The target is a DUF4160 domain-containing protein from unclassified Acidobacteriota.

Target sequence: MPTFVRRGGFEIRIYTLDHPPPHVHVFKAGAILKVDLSTCLVTEIAGDISDRNVRRAERLVAAHAEGLRQEWETLHGQE

Starting antibody Fv (heavy chain, HC, and light chain, LC, each numbered sequentially; residues without a chain label are the target's): VH: EVQLVQSGAEVKKPGASVKVSCKASGFDIDLHAVHWVRQRPGQGLEWIGWIKPRYGRTMFDPKFQGKARITVDASISTAYLELSRLRSDDTAVYYCSRQTYQYWGQGTLVTVSS VL: AVVMTQTPLSLPVTLGQPASISCKSSQSPPPDNPPHGLNWFQQRPGQSPKRLIYLTPYLSSGVPDRFSGSGSGTDFTLKISRVEAEDLGVYYCWQLHDERPTFGQGTKLEIK

Here is the predicted structure of the unmutated complex.
């Protein structure tokens, strides 16, 4: 699962196997967040993370949303 | 400081309903799933269900589908569990917890007896 | 449905000695659905559960380093390197599958 964004201790990775809707995984200090690409909002959290960092993760995904959606479409091909 | 504070113990007769509250402080209740878990006397933990308030979604263990209802009033940072058609085997301590289960309420004893 | 099986269900211990609890899942989480990892609660008598370990090896804040978690796939272990009196109680594993948590049945750690 490649890292597409790395900033401020956040890493955004795309996983394209078998489960639409389009989403990314955001890693921060041992926590993992699932973020929906259509809303840029967190749908699942694992590990410990502050509310501030949840919102920062969402803003980071939103700031990169067009590129992340394009990359999702590239990786979600029928190869 | 994150806290979950639950309403007090309840005594109910079979067939009644109960509504347990769980007041959150120290975090935005809309950002997190709130889970309800019960523990019957001498038994392990049973997951009842969760609410994701941001999405208006709930999910329940099949044995509680149609029996349990979970809601959130975000204006007072409070989640609720309502159980209907109570039976004596619903006697348990009911816990709320925030997703990842790092934080738990103190538990609410619900006793169902005739 | 996913089943989490703990062994043993009762674990008599001598203070100062190690203890080990096994948790086995009937189903591996799919690789496309992190975050999963295996998690552990401690419940002392009369108290709410307390999270000890999350995502397999990570200790929750304030948990002593005599606790450790390990494992992968379907097989996971909680270890206590030297049991202390405050460690007595019931230990539960849990894992998330398809947005649903599944709990083990519990392991009671008690003085031999």

All structures and binding outcomes are computed predictions, not laboratory measurements.

## Candidate 1

HC p.Thr100Asp replaces a residue resting on Ala46, and LC p.Glu99Gly removes a carboxylate near Glu44. By the model's reckoning, the variant binds more strongly than the starting design and becomes the working design. LC Gly99 makes no steady contact, while HC Asp100 lies near the like-charged Asp48. Relieved repulsion at Glu44 may outweigh that new mismatch.

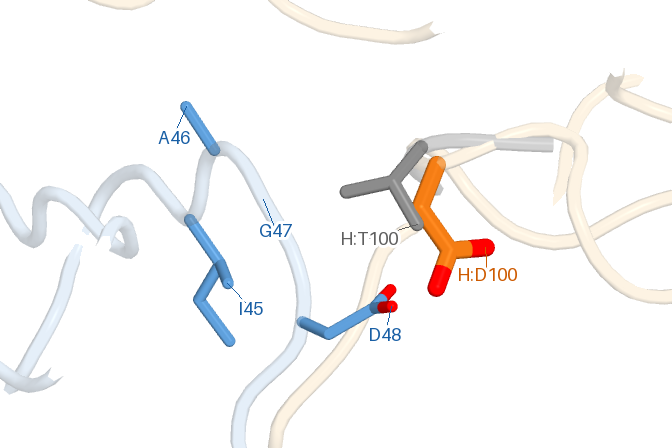
HC p.Thr100Asp beside target Ile45 to Asp48, with the old side chain gray, the new one orange and target residues blue. Each close-up shows one of several predicted models, with close polar atoms joined by dashes; the text follows the consensus of the predictions, so the two can differ.

## Candidate 2

HC p.Arg54Phe, HC p.Tyr55Lys and LC p.Pro35Ile are combined. HC Arg54 contacts Leu41 and pairs with Glu58, HC Tyr55 meets Thr43 and hydrogen-bonds to the Val42 backbone, and LC Pro35 has no steady partner. The variant is predicted to lose much of its affinity. No reliable complex emerges, possibly because a salt bridge and neighboring aromatic packing disappear together.

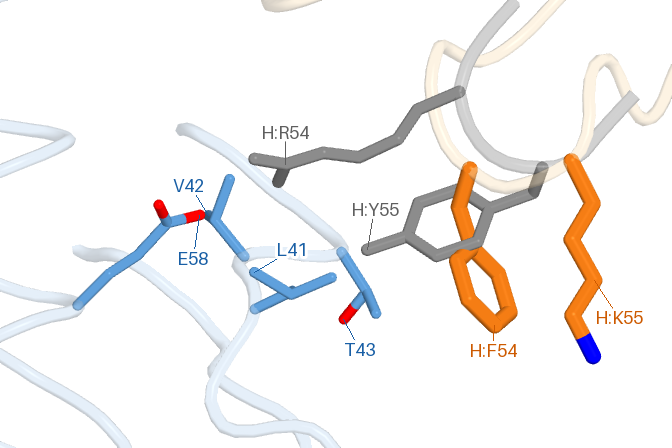
HC p.Arg54Phe and p.Tyr55Lys, overlaid on the earlier pose, with target Leu41, Val42, Thr43 and Glu58.

## Candidate 3

HC p.Val34Ile alters a noncontacting residue, HC p.Lys52Leu a hydrogen-bond donor to the Thr43 backbone, and LC p.Asp32Ser a residue grazing Tyr15 and Leu17. In short, binding is likely unchanged, and the working design stands. HC Leu52 packs against Thr43, and LC Ser32 hydrogen-bonds to the Leu17 backbone, Asp18 and His25. These bonds may merely replace bonds to water.

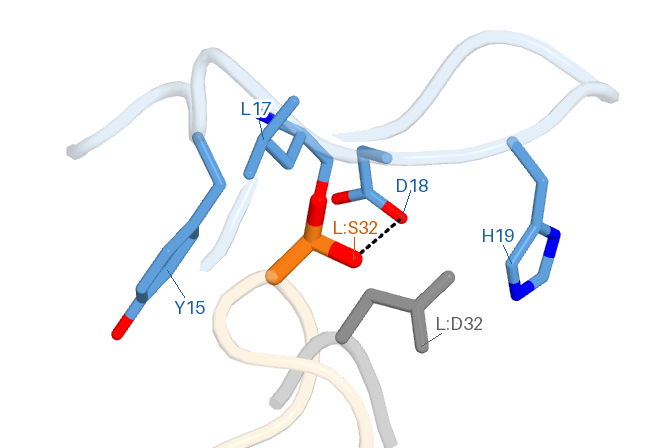
LC p.Asp32Ser with target Tyr15, Leu17, Asp18 and His19.

## Candidate 4

HC p.Lys52Val and p.Tyr55His alter the CDR-H2 residues bonded to the Thr43 and Val42 backbones, while HC p.Gln99Leu replaces one brushing Ile45. Should these changes be made, recognition is expected to deteriorate sharply. The model finds no dependable pose, leaving the cause unresolved.

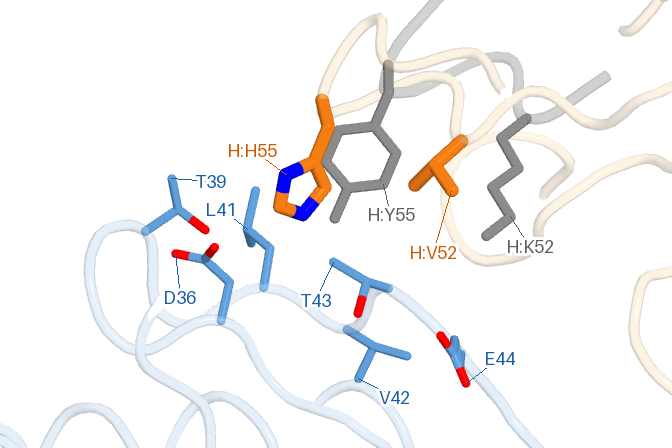
HC p.Tyr55His and p.Lys52Val with target Asp36, Thr39 and Leu41 to Glu44.

## Candidate 5

LC p.Pro34Thr replaces a ring nestled against Tyr15, His25 and Ile32, and LC p.Tyr54Leu a framework residue lying on Gly47. The pair renders the binder far less potent in the prediction. LC Thr34 only skims His25, while LC Leu54 still meets Gly47. The contacts do not establish which change is responsible.

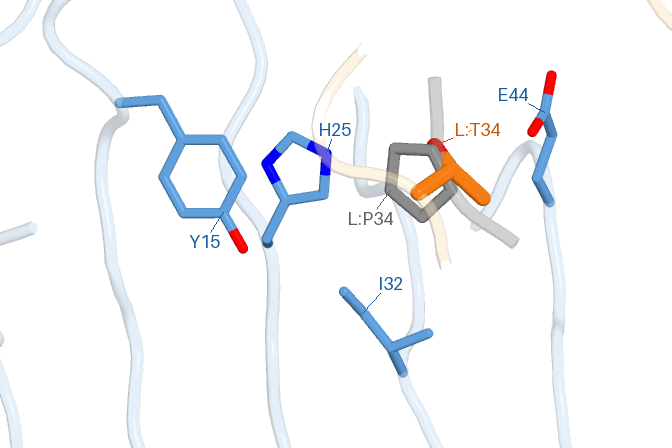
LC p.Pro34Thr with target Tyr15, His25, Ile32 and Glu44.

## Candidate 6

HC p.Lys52Asn changes the donor to the Thr43 backbone. LC p.Asp32Tyr and p.Pro34Phe enlarge CDR-L1 residues that respectively graze Leu17 and contact His25 and Ile32. The model suggests much lower affinity. HC Asn52 keeps the backbone bond, LC Tyr32 reaches Asp18 and His19, and LC Phe34 spreads across His25, Ile32 to Lys34 and Glu44 to Ala46. Despite these contacts, two bulky rings may distort the loop.

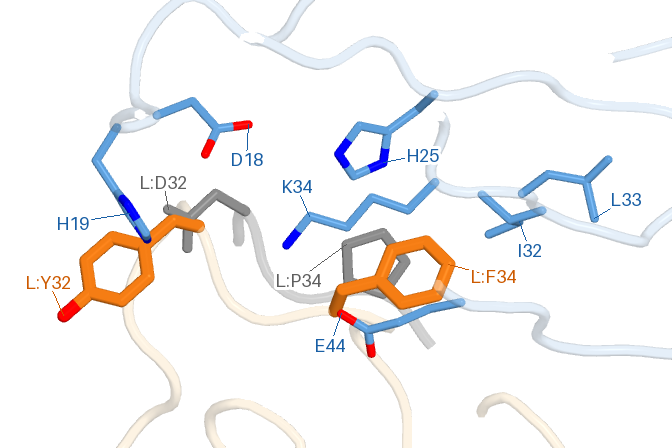
LC p.Pro34Phe and p.Asp32Tyr with target Asp18, His19, His25, Ile32 to Lys34 and Glu44.

## Candidate 7

HC p.Lys52Leu again removes the bond to Thr43, now with LC p.Asp32Asn at the fringe of Tyr15 and Leu17. By the model's reckoning, the variant binds about as well as the working design, which is retained. HC Leu52 contacts Thr43 and LC Asn32 contacts Leu17. Neither original charge appears essential.

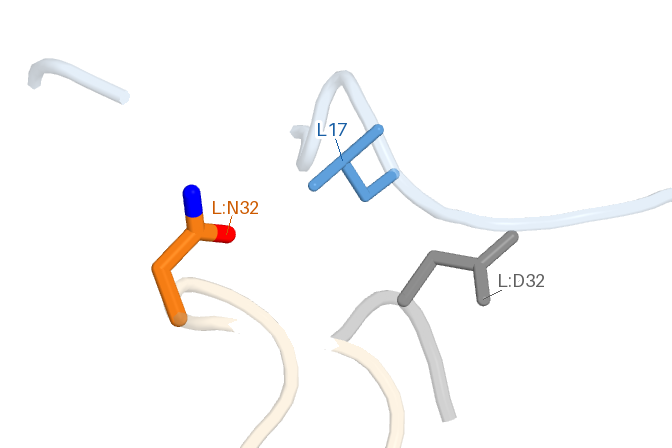
LC p.Asp32Asn near target Leu17, with the old binder overlaid on the new pose.

## Candidate 8

HC p.Gln99Asp shortens a CDR-H3 residue brushing Ile45, and LC p.Pro35Met replaces one without steady contact. The variant gains predicted affinity, and both changes are carried forward. HC Asp99 settles against Ile45, while LC Met35 reaches His25, Ile32, Glu44 and Ala46. Flexible, nonpolar methionine plausibly covers unused strand surface, although its contribution is not isolated.

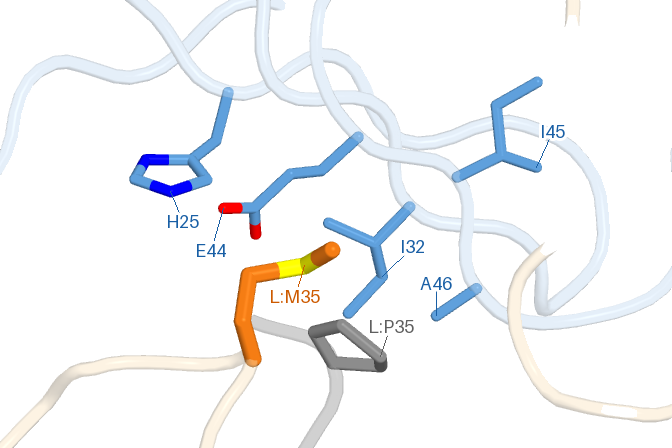
LC p.Pro35Met with target His25, Ile32 and Glu44 to Ala46.

## Candidate 9

HC p.His32Arg replaces a CDR-H1 residue that touches Ile45 and hydrogen-bonds to Asp51. It accompanies HC p.Ala33Ile, at a noncontacting position, and HC p.Lys52Leu, beside Thr43. In short, binding is likely better, and all three enter the working design. HC Arg32 forms a salt bridge with Asp51 and bonds to the Ile49 backbone. HC Ile33 covers Thr43 to Ile45, and HC Leu52 meets Thr43. Since the leucine appeared in two neutral candidates, the new charge pair and isoleucine packing are the likelier contributors.

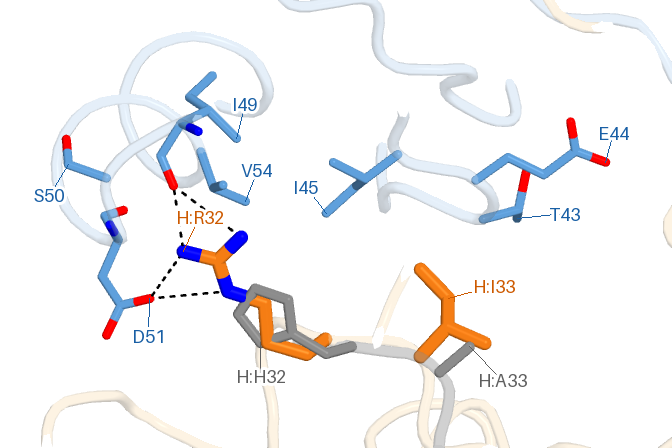
HC p.His32Arg and p.Ala33Ile with target Thr43 to Ile45, Ile49 to Asp51 and Val54.

## Candidate 10

HC p.Tyr55His replaces a ring now hydrogen-bonded to Thr39 and lying on Leu41 and Thr43. HC p.Asp100Thr reverts a residue contacting Ala46 and the Gly47 backbone. With both made, recognition is expected to continue essentially unaltered, and neither is kept. HC His55 retains the Leu41 and Thr43 packing, and HC Thr100 preserves both contacts. The Thr39 bond and the aspartate's charge thus seem dispensable.

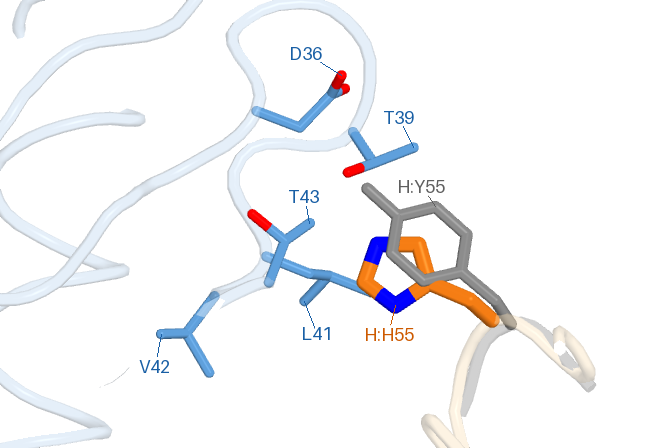
HC p.Tyr55His with target Asp36, Thr39 and Leu41 to Thr43.

## Candidate 11

LC p.Tyr54Glu replaces the ring on Gly47, and LC p.Leu96Asp a CDR-L3 residue just reaching Glu44. Together they render the binder far less potent in the model. No credible pose is found. Added carboxylates near Glu44 and Asp48 are probably repelled, and aromatic packing is also sacrificed.

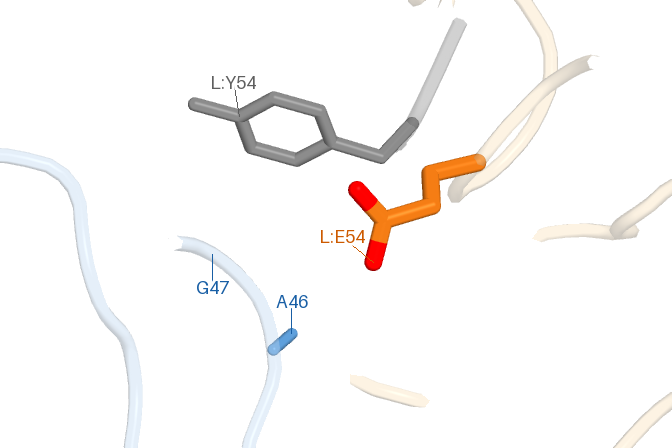
LC p.Tyr54Glu with target Ala46 and Gly47.

## Candidate 12

HC p.Leu31Val trims a residue lying against Asp51, Val54 and Arg55, while LC p.Leu96Arg alters the marginal Glu44 contact. The model suggests that affinity stays where it was, so the working design stands. HC Val31 loses Val54, whereas LC Arg96 bonds to the Ile45 backbone and touches Ala46. A small loss and gain may cancel.

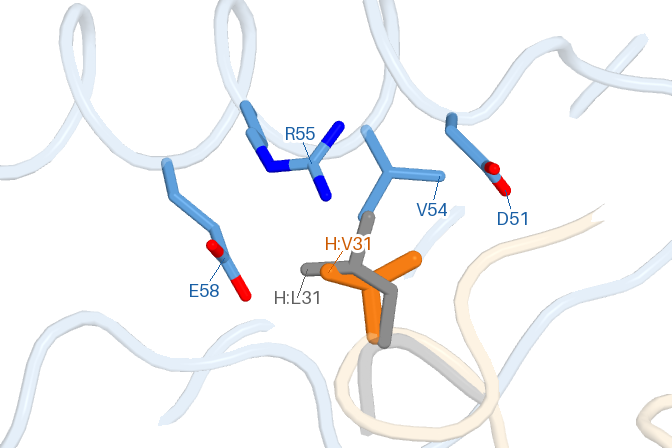
HC p.Leu31Val with target Asp51, Val54, Arg55 and Glu58.

## Candidate 13

HC p.Asp28Gln and p.Arg54Tyr replace the salt-bridge partners of Arg55 and Glu58, and HC p.Asp100Glu lengthens the residue at Ala46 and Gly47. By the model's reckoning, the variant is a far weaker binder. Its placement is uncertain, plausibly because both charge pairs with this target helix are removed.

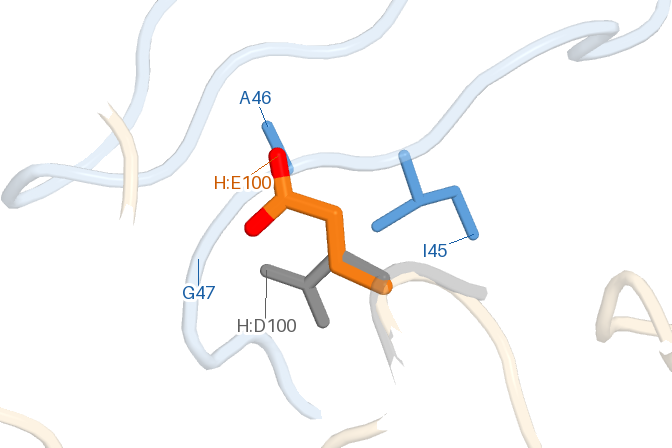
HC p.Asp100Glu with target Ile45, Ala46 and Gly47.

## Candidate 14

HC p.Asp28Asn neutralizes the partner of Arg55, HC p.Leu52Tyr enlarges the Thr43 contact, and LC p.Pro31Trp replaces a residue skimming Leu17. The variant loses predicted affinity. HC Asn28 keeps a backbone bond to Asp51 but no salt bridge, and LC Trp31 adds little contact. HC Tyr52 bonds to the Val42 backbone, while HC Ile33 loses Thr43 and Glu44. The missing charge pair or crowding by tyrosine could be responsible.

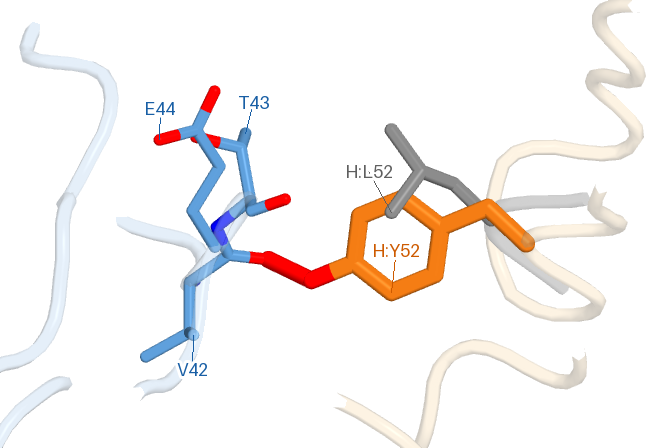
HC p.Leu52Tyr with target Val42, Thr43 and Glu44.

## Candidate 15

HC p.Leu31Lys alters the contact with Asp51, Val54 and Arg55, and HC p.Gln102Lys a residue bordering Gly47 and Asp48. In short, binding is likely much worse. HC Lys102 pairs with Asp48, but HC Lys31 misses Val54 and the bridge from HC Asp28 to Arg55 disappears. A positive charge beside Arg55 may disrupt that pairing.

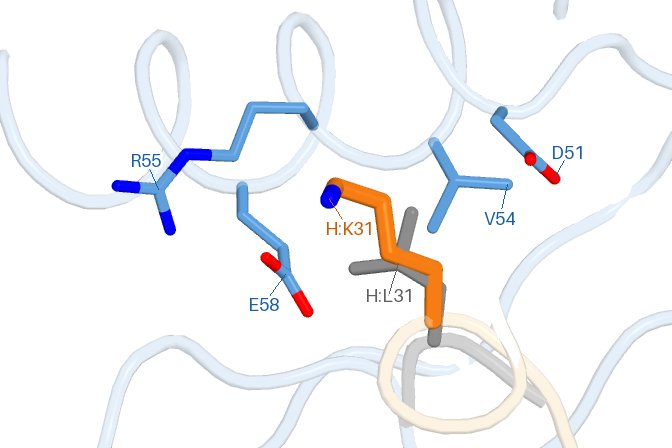
HC p.Leu31Lys with target Asp51, Val54, Arg55 and Glu58.

## Candidate 16

LC p.Pro30Val replaces a residue grazing Leu17, and LC p.Leu55Val one resting on Ala46. Should both be made, recognition is predicted to remain similar, and neither is adopted. LC Val30 engages Leu17, while LC Val55 only brushes Ile32 and Ala46. These modest nonpolar adjustments may offset each other.

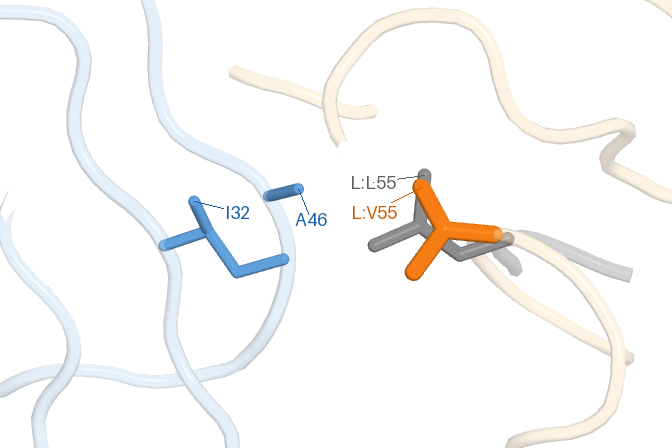
LC p.Leu55Val with target Ile32 and Ala46.

## Candidate 17

HC p.Phe27Met changes a marginal Asp51 contact, and LC p.Pro34Arg the ring against Tyr15, His25, Phe27 and Ile32. The pair renders the modelled binder neither more nor less potent and is not kept. HC Met27 remains peripheral, while LC Arg34 trades the packing for a backbone hydrogen bond to Tyr15. Proline is therefore apparently replaceable here.

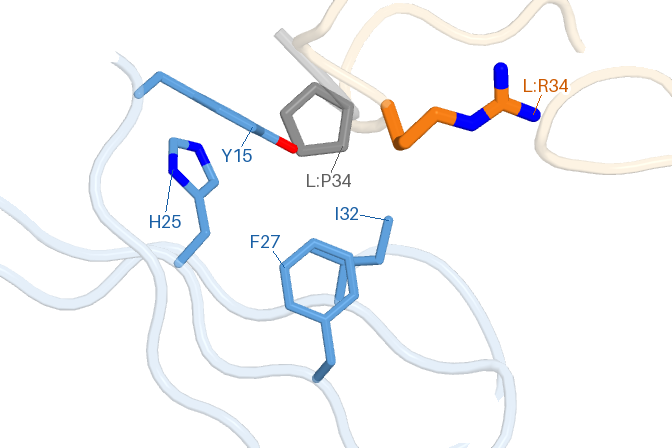
LC p.Pro34Arg with target Tyr15, His25, Phe27 and Ile32.

## Candidate 18

HC p.Leu31Asn alters the contact with Asp51, Val54 and Arg55, HC p.Ile33Val shortens the cover over Thr43 to Ile45, and LC p.Pro34Asp replaces the ring against Tyr15, His25, Phe27 and Ile32. The model suggests far lower affinity. HC Asn31 hydrogen-bonds to Asp51 and Arg55, but HC Val33 and LC Asp34 make only faint contact, and HC Arg54 approaches the like-charged Arg55. The new bonds probably cannot offset this repulsion and thinner packing.

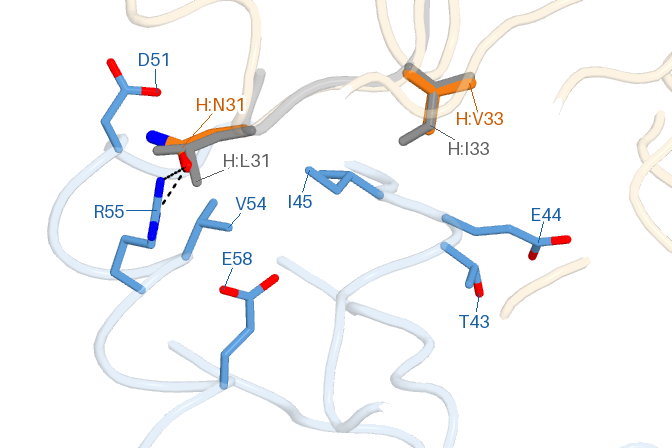
HC p.Leu31Asn and p.Ile33Val with target Thr43 to Ile45, Asp51, Val54, Arg55 and Glu58.

## Final design and target preferences

Candidate 9 is the overall best, with a confidently modelled interface and far better predicted binding than the start. It carries HC p.His32Arg, p.Ala33Ile, p.Lys52Leu, p.Gln99Asp and p.Thr100Asp, with LC p.Pro35Met and p.Glu99Gly.

Final sequence: VH: EVQLVQSGAEVKKPGASVKVSCKASGFDIDLRIVHWVRQRPGQGLEWIGWILPRYGRTMFDPKFQGKARITVDASISTAYLELSRLRSDDTAVYYCSRDDYQYWGQGTLVTVSS VL: AVVMTQTPLSLPVTLGQPASISCKSSQSPPPDNPMHGLNWFQQRPGQSPKRLIYLTPYLSSGVPDRFSGSGSGTDFTLKISRVEAEDLGVYYCWQLHDGRPTFGQGTKLEIK

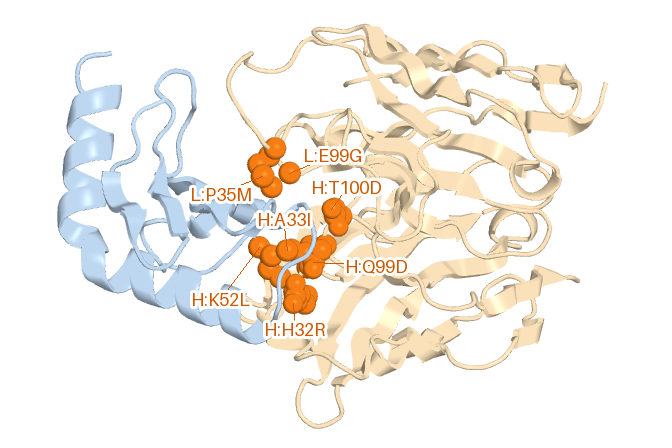
The final complex, with the target pale blue, the binder pale orange and side chains differing from the start as orange spheres.

Although no change is tested alone, the predictions favor complementary charges along the target helix: HC Arg32 for Asp51, HC Asp28 for Arg55 and HC Arg54 for Glu58, with nonpolar leucine or valine at HC 31. Around the Thr43 to Ala46 strand, they favor nonpolar cover from HC Ile33 and LC Met35, flanked by a ring at HC 55 and by LC Tyr54 on Gly47. LC 34 accommodates proline or arginine, whereas candidates with threonine, phenylalanine or aspartate there fare poorly.

The predictions argue against acidic light-chain residues near Glu44, lysine beside Arg55, paired bulky aromatics in CDR-L1 and loss of the helix salt bridges. Extra peripheral hydrogen bonds bring no evident predicted benefit.